# Redesigning a minibinder for steroid delta-isomerase

Target, steroid delta-isomerase from Actinomycetes: MNTTHPAAAAALAAMEAVGAGDRDAWLACYAPDAVLHDPVGGSPLDPEGTGLTGRESLERFWELTVAPNDVRFDVAAVHPAGDEAAVVASVAIRFPGGAEARYDGVFVYRVGGDRRISSVRAYWDLRQVLSALGL

Starting minibinder: MTEAEKQKYADIFRSHHANGMSYEMLEAIYAWLVKGKILDQVFPGHSEDDLADLRDVLRNVLAEIKANS

Folding the sequences together gives this model.
Amino acid sequence: MNTTHPAAAAALAAMEAVGAGDRDAWLACYAPDAVLHDPVGGSPLDPEGTGLTGRESLERFWELTVAPNDVRFDVAAVHPAGDEAAVVASVAIRFPGGAEARYDGVFVYRVGGDRRISSVRAYWDLRQVLSALGL
Amino acid sequence: MTEAEKQKYADIFRSHHANGMSYEMLEAIYAWLVKGKILDQVFPGHSEDDLADLRDVLRNVLAEIKANS
Repeated sequence: MNTTHPAAAAALAAMEAVGAGDRDAWLACYAPDAVLHDPVGGSPLDPEGTGLTGRESLERFWELTVAPNDVRFDVAAVHPAGDEAAVVASVAIRFPGGAEARYDGVFVYRVGGDRRISSVRAYWDLRQVLSALGL
Repeated sequence: MTEAEKQKYADIFRSHHANGMSYEMLEAIYAWLVKGKILDQVFPGHSEDDLADLRDVLRNVLAEIKANS
């Protein structure tokens, strides 16, 4: 999906980089001080739900949650507004041992004046992934 | 929890690590479950004694994994 809206373009580029396993392209989508909530409300890498902030945290997120896995977004809709875009998508994850998870979510991306992502707020139920891992 | 149930959860962590999930990620999952008080939401229908057992089992398997890395 190709779009001229800056937040939608950045969101889709970041999702494409994840699917391609392209760490450098993914990191390049983000402002150096970007904040990532994935999901909103807390997660293993962000247990208090305050957000993963900055380049080091984004690199850690990639290495622990993206790089070992095969992650694919299946985009159903993109709703740009202001400096943000809400992306409705399904996510499919294949873990190294062959376990598979799939979940639906809404992923809200915000960009700054440099057209790089300043904020991601992802709305999905982490229990879908834990269940797939046998937890 | 029965010993069989404890072994099941320990084996889940062992298997994921053996298949390539990092110790750091497994430790993060454990810490999130305990710190976030999410354990009863993830494992509904378990008594507080069961949840205490699960916490201990996962902590012990993490120590085992770390010792072997």

Every structure and effect on binding described here is computed, not measured.

## Step 1: Y9F and E24I

Problem: What happens when the binder takes Y9F in helix 1 and E24I in helix 2?

Solution: The pair ranks worse and is dropped. F9 gains contact with target L135, while binder F13 loses it. I24 still meets target L64 but cannot keep glutamate's salt bridge to target R60. Either substitution could be responsible.

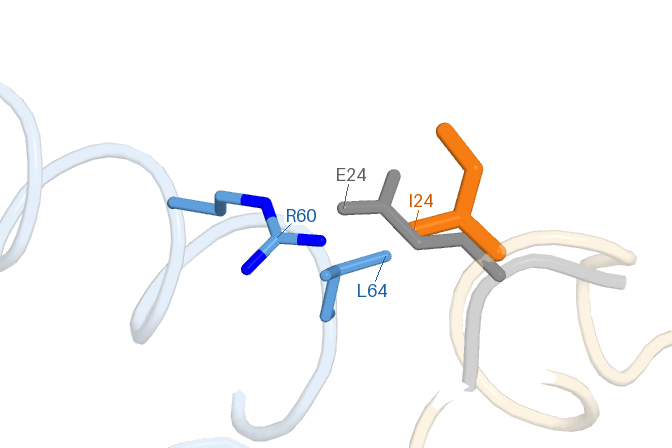
E24I beside target R60 and L64, with the old side chain gray, the new one orange and target residues blue. Throughout, dashed lines are the polar contacts of just the one model drawn; the text goes by what most predictions agree on, which may be fewer bonds.

## Step 2: W32F and L51F

Problem: How do phenylalanines fare in helix 2 (W32F) and helix 3 (L51F)?

Solution: They are predicted to be advantageous and enter the working design. F32 keeps tryptophan's contacts with target G42, S43, P44, P47 and L126, losing L130. Binder position 51 has no consistent target contact before or after. The smaller ring at 32 may fit better, but neither substitution is tested alone.

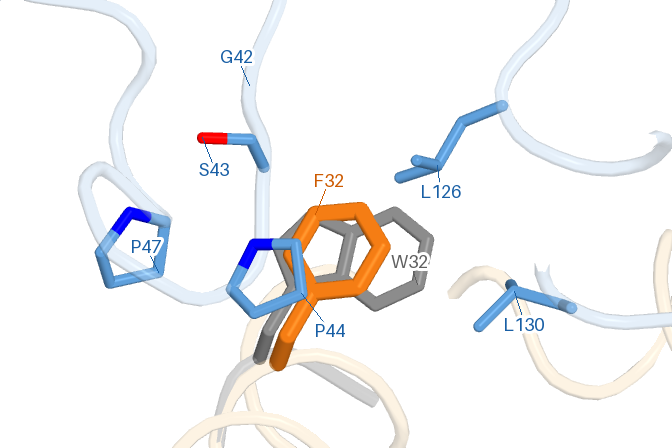
W32F with target G42, S43, P44, P47, L126 and L130.

## Step 3: F32L

Problem: What if F32L replaces that helix 2 ring with leucine?

Solution: Predicted affinity is higher, so L32 stays. It retains target S43, P44 and P47 and gives up G42 and L126. Binder I29, K37 and V42 now reach target L135, E48 and L126 respectively, although binder M25 loses target T65. Less bulk may let neighboring side chains settle against the target.

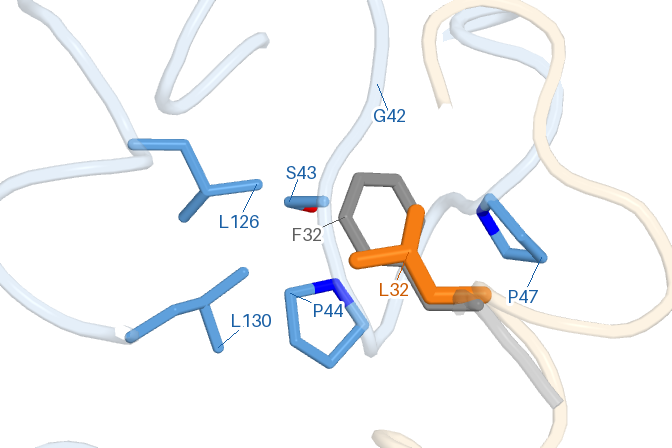
F32L with target G42, S43, P44, P47, L126 and L130.

## Step 4: H16L

Problem: How does helix 1 respond to the nonpolar substitution H16L?

Solution: It is predicted to be tolerated but is not kept. Leucine loses histidine's hydrogen bond to the backbone of target L133 yet still rests against that residue, suggesting that the bond is dispensable.

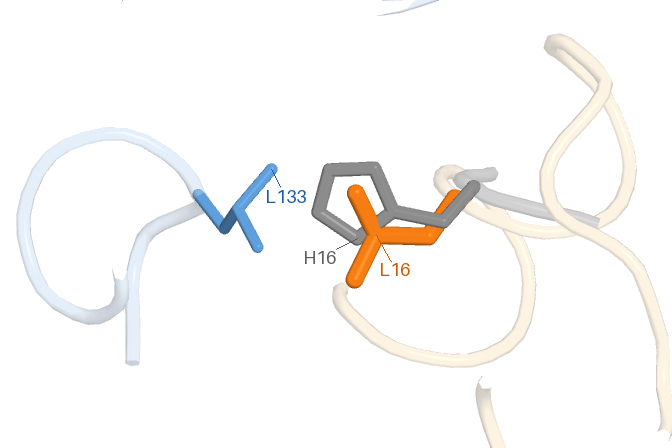
H16L beside target L133.

## Step 5: A31D

Problem: What does a negative charge in helix 2, A31D, do?

Solution: The ranking hardly moves, and A31 remains. Both side chains only graze target P44 and P47, so the charge probably stays in water at the interface's edge.

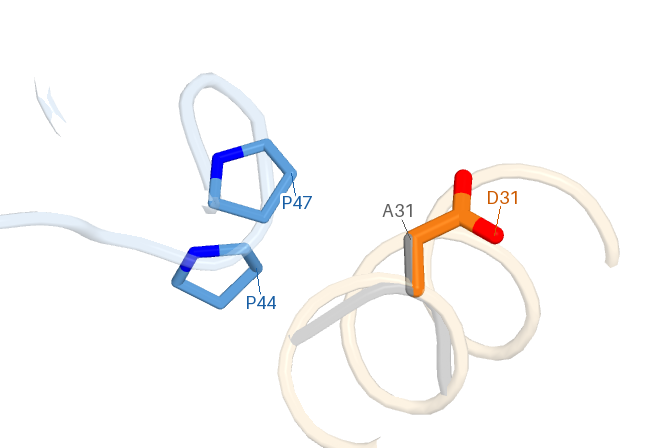
A31D near target P44 and P47.

## Step 6: A28R

Problem: And a positive charge one turn earlier, A28R?

Solution: This is predicted to be severely damaging and is discarded. Arginine adds target L45 to alanine's contact with target P44, but brings its charge near target R60. Binder Y9 and I29 lose target L135, and binder K37 loses target E48. Both repulsion and bulk may contribute.

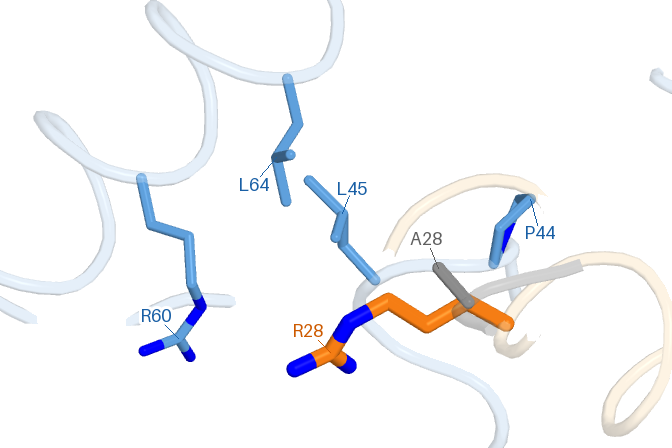
A28R with target P44, L45, R60 and L64.

## Step 7: A28Y and G36R

Problem: What about the uncharged A28Y, with G36R in the loop after helix 2?

Solution: The pair ranks far worse, and neither is kept. Y28 spreads across target P44, L45, L64 and T65, while R36 loses glycine's faint contact with target P47. The binder shifts, separating its M21 from target L133 and its M25 from target P44. Together with step 6, this suggests little room at position 28, though G36R may share the blame.

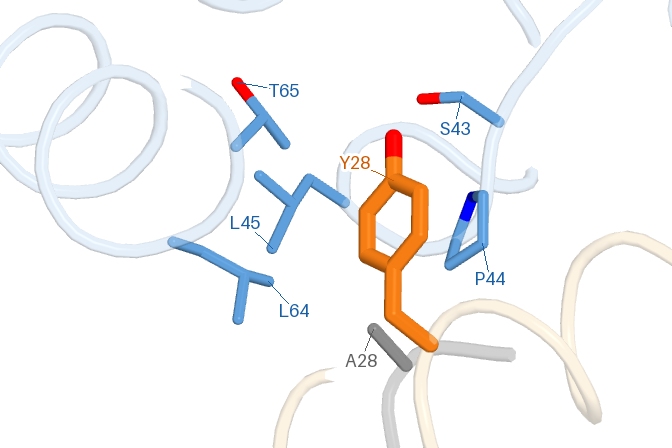
A28Y with target S43, P44, L45, L64 and T65.

## Step 8: G20V and K35V

Problem: How do valines fare in the first loop (G20V) and helix 2 (K35V)?

Solution: Predicted affinity is lower, so the working design stands. V20 reaches target F95, and V35 meets target E48 as well as P47. However, binder I12 loses target G134 and L135, and binder N19 loses target G97. The new contacts may come at helix 1's expense.

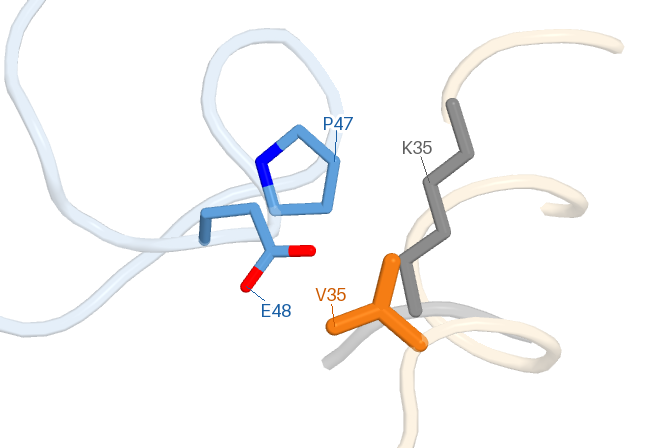
K35V beside target P47 and E48.

## Step 9: L32W

Problem: What happens when L32W returns tryptophan to helix 2?

Solution: It is predicted to destabilize the complex greatly, and L32 stays. Tryptophan regains target G42, L126 and L130, but binder Y9 and I29 lose target L135, and binder I12 loses target G134. The large ring touches more locally, yet seems to hold other residues away from the target's C-terminus.

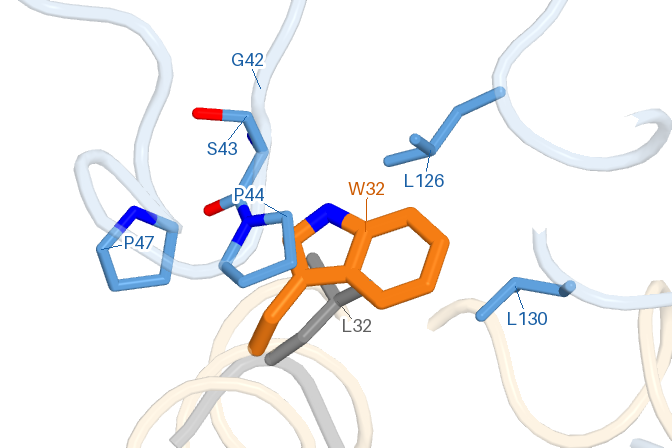
L32W with target G42, S43, P44, P47, L126 and L130.

## Step 10: G36S and V42L

Problem: What comes of enlarging two loop residues through G36S and V42L?

Solution: The pair is predicted to stabilize the complex and joins the working design. S36, like glycine, only brushes target P47. L42 keeps valine's partners, target L126 and L130, and may fit these leucines more snugly. Some contacts elsewhere disappear, so the contacts do not clearly explain the gain or its source.

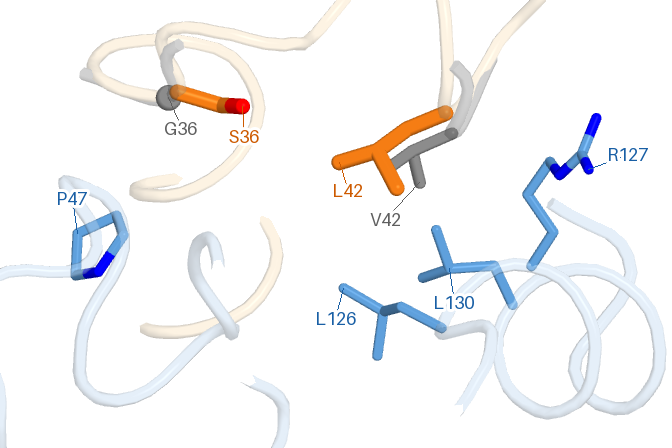
V42L and G36S with target P47, L126, R127 and L130.

## Step 11: H16L and L32W

Problem: How do H16L in helix 1 and L32W in helix 2 behave in this new background?

Solution: Together they rank far worse and are dropped. L16 again loses the hydrogen bond to target L133. W32 touches the same residues that L32 now does, but binder L42 loses target L126, and binder F43 loses target L130 and L135. A new salt bridge from binder K35 to target E48 does not compensate. Steps 4 and 9 point to tryptophan as the likelier cause.

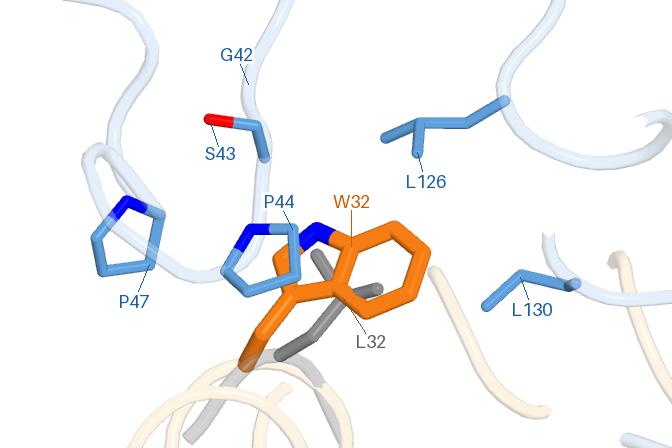
L32W with target G42, S43, P44, P47, L126 and L130.

## Step 12: I29M

Problem: What does a longer, more flexible side chain, I29M, do in helix 2?

Solution: Predicted affinity is about the same, and I29 remains. Methionine keeps target P44 and also reaches target L135, without evident benefit.

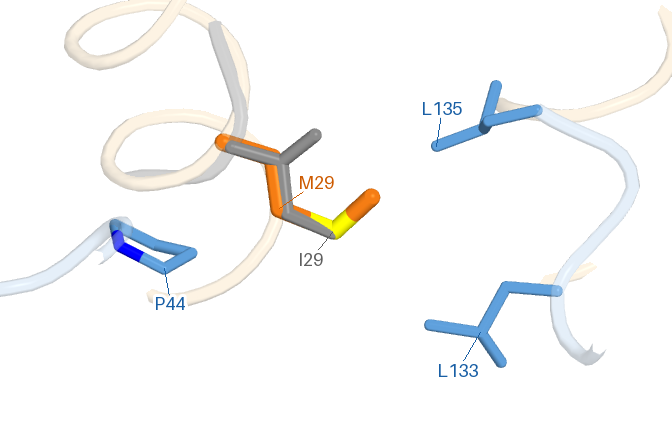
I29M with target P44, L133 and L135.

## Step 13: N19V and L32F

Problem: What if N19V in helix 1 accompanies L32F in helix 2?

Solution: The combination is predicted to be highly damaging and is set aside. V19 contacts target P96 in addition to G97, while F32 gains target G42 and loses L130. The result agrees with step 3's preference for leucine, although N19V may also contribute.

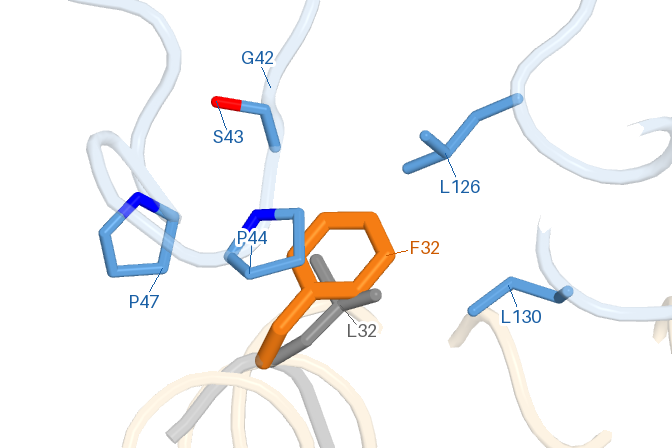
L32F with target G42, S43, P44, P47, L126 and L130.

## Step 14: A31Y and I38N

Problem: How does the binder take A31Y in helix 2 and I38N in the following loop?

Solution: The pair is predicted to be tolerated but is not adopted. Y31 only skims target P47. N38 turns a faint contact with target G41 into a hydrogen bond to its backbone, while binder I12 loses target G134. These effects may be small or may cancel.

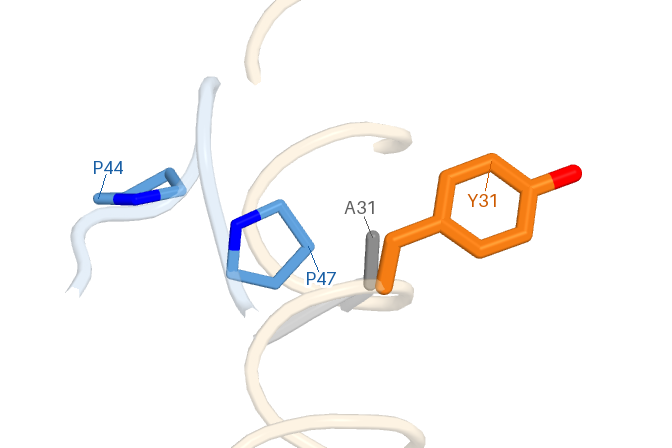
A31Y near target P44 and P47.

## Step 15: E24L and L42F

Problem: What follows from E24L in helix 2 and the loop substitution L42F?

Solution: The variant ranks level with the working design, which is retained. L24 meets target L64, as glutamate does. F42 adds target G42 to L126 and L130, but the extra nonpolar surface brings no net predicted gain.

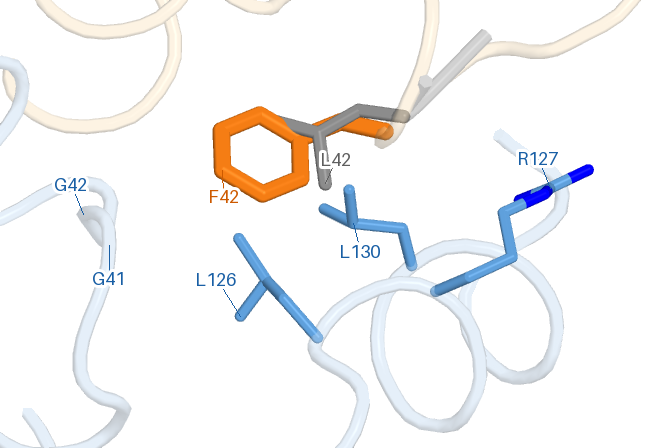
L42F with target G41, G42, L126, R127 and L130.

## Step 16: K37R and F43Q

Problem: What do the loop substitutions K37R and F43Q do?

Solution: Predicted affinity is much lower, and both are rejected. F43 lies against target L130 and L135, whereas K37 only grazes target P47 and E48. Neither replacement holds a lasting contact. Losing the nonpolar ring is the more plausible cause, though it is not tested alone.

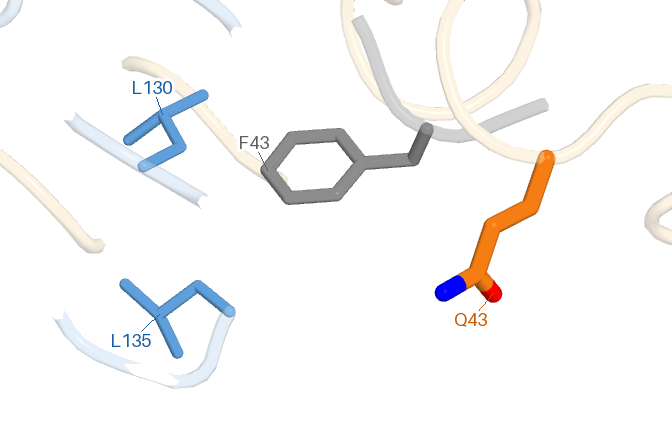
F43Q with target L130 and L135.

## Step 17: M21I and M25K

Problem: What if two methionines change, M21I in the first loop and M25K in helix 2?

Solution: The variant ranks far worse, so both methionines stay. M21 contacts target L133, and M25 covers target P44, L64 and T65. The variant cannot be placed reliably, leaving its contacts unknown. Burying lysine's charge on a largely nonpolar patch could be costly, but M21I may matter too.

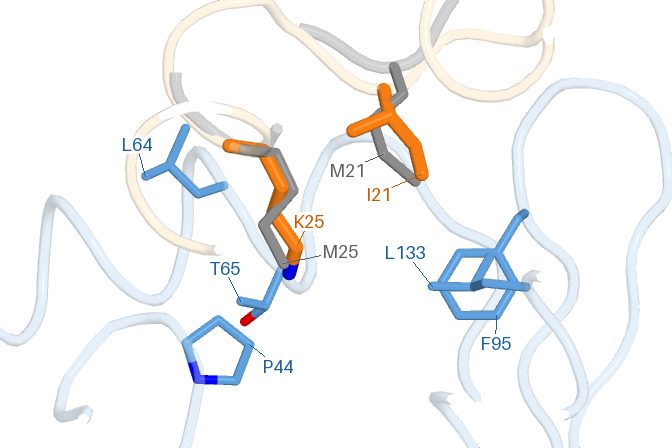
M25K and M21I laid onto the working design's pose, with target P44, L64, T65, F95 and L133.

## Step 18: A31L and I38V

Problem: How do A31L in helix 2 and I38V in the following loop fare?

Solution: They are predicted to be neutral together and are not kept. L31 lightly touches target P47, and V38, like isoleucine, just reaches target G41. Both positions again appear peripheral.

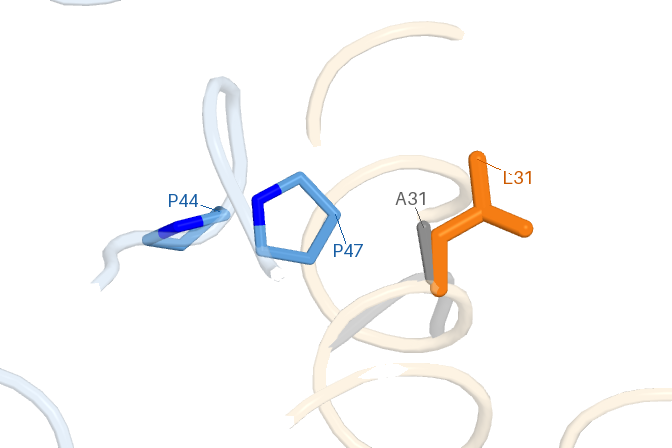
A31L near target P44 and P47.

## What this target wants from a binder

The best design is the working design from step 10, carrying W32L, G36S, V42L and L51F. It ranks far better than the start, and its interface is predicted with confidence.

Final sequence: MTEAEKQKYADIFRSHHANGMSYEMLEAIYALLVKSKILDQLFPGHSEDDFADLRDVLRNVLAEIKANS

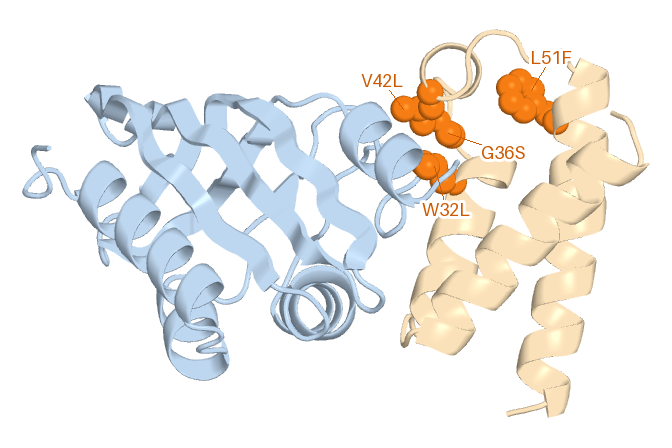
The final complex, with the target pale blue, the binder pale orange and side chains that differ from the start as orange spheres.

The predictions favor a mostly nonpolar interface with carefully sized side chains. Binder M25, A28, I29 and L32 gather around target P44, with alanine preferred at 28 and leucine at 32. Binder L42 and F43 supply hydrophobic cover for target L126, L130 and L135. Binder Y9, I12, F13, H16 and M21 lay rings and nonpolar chains along target L133 to L135.

Binder positions 31 and 38 accept varied chemistry, and H16L and I29M are tolerated. The predictions disfavor bulk at 28 and aromatic rings at 32, even when these add local contacts. Less certainly, because the evidence comes from paired substitutions, they also disfavor a charge at 25 or a polar side chain at 43.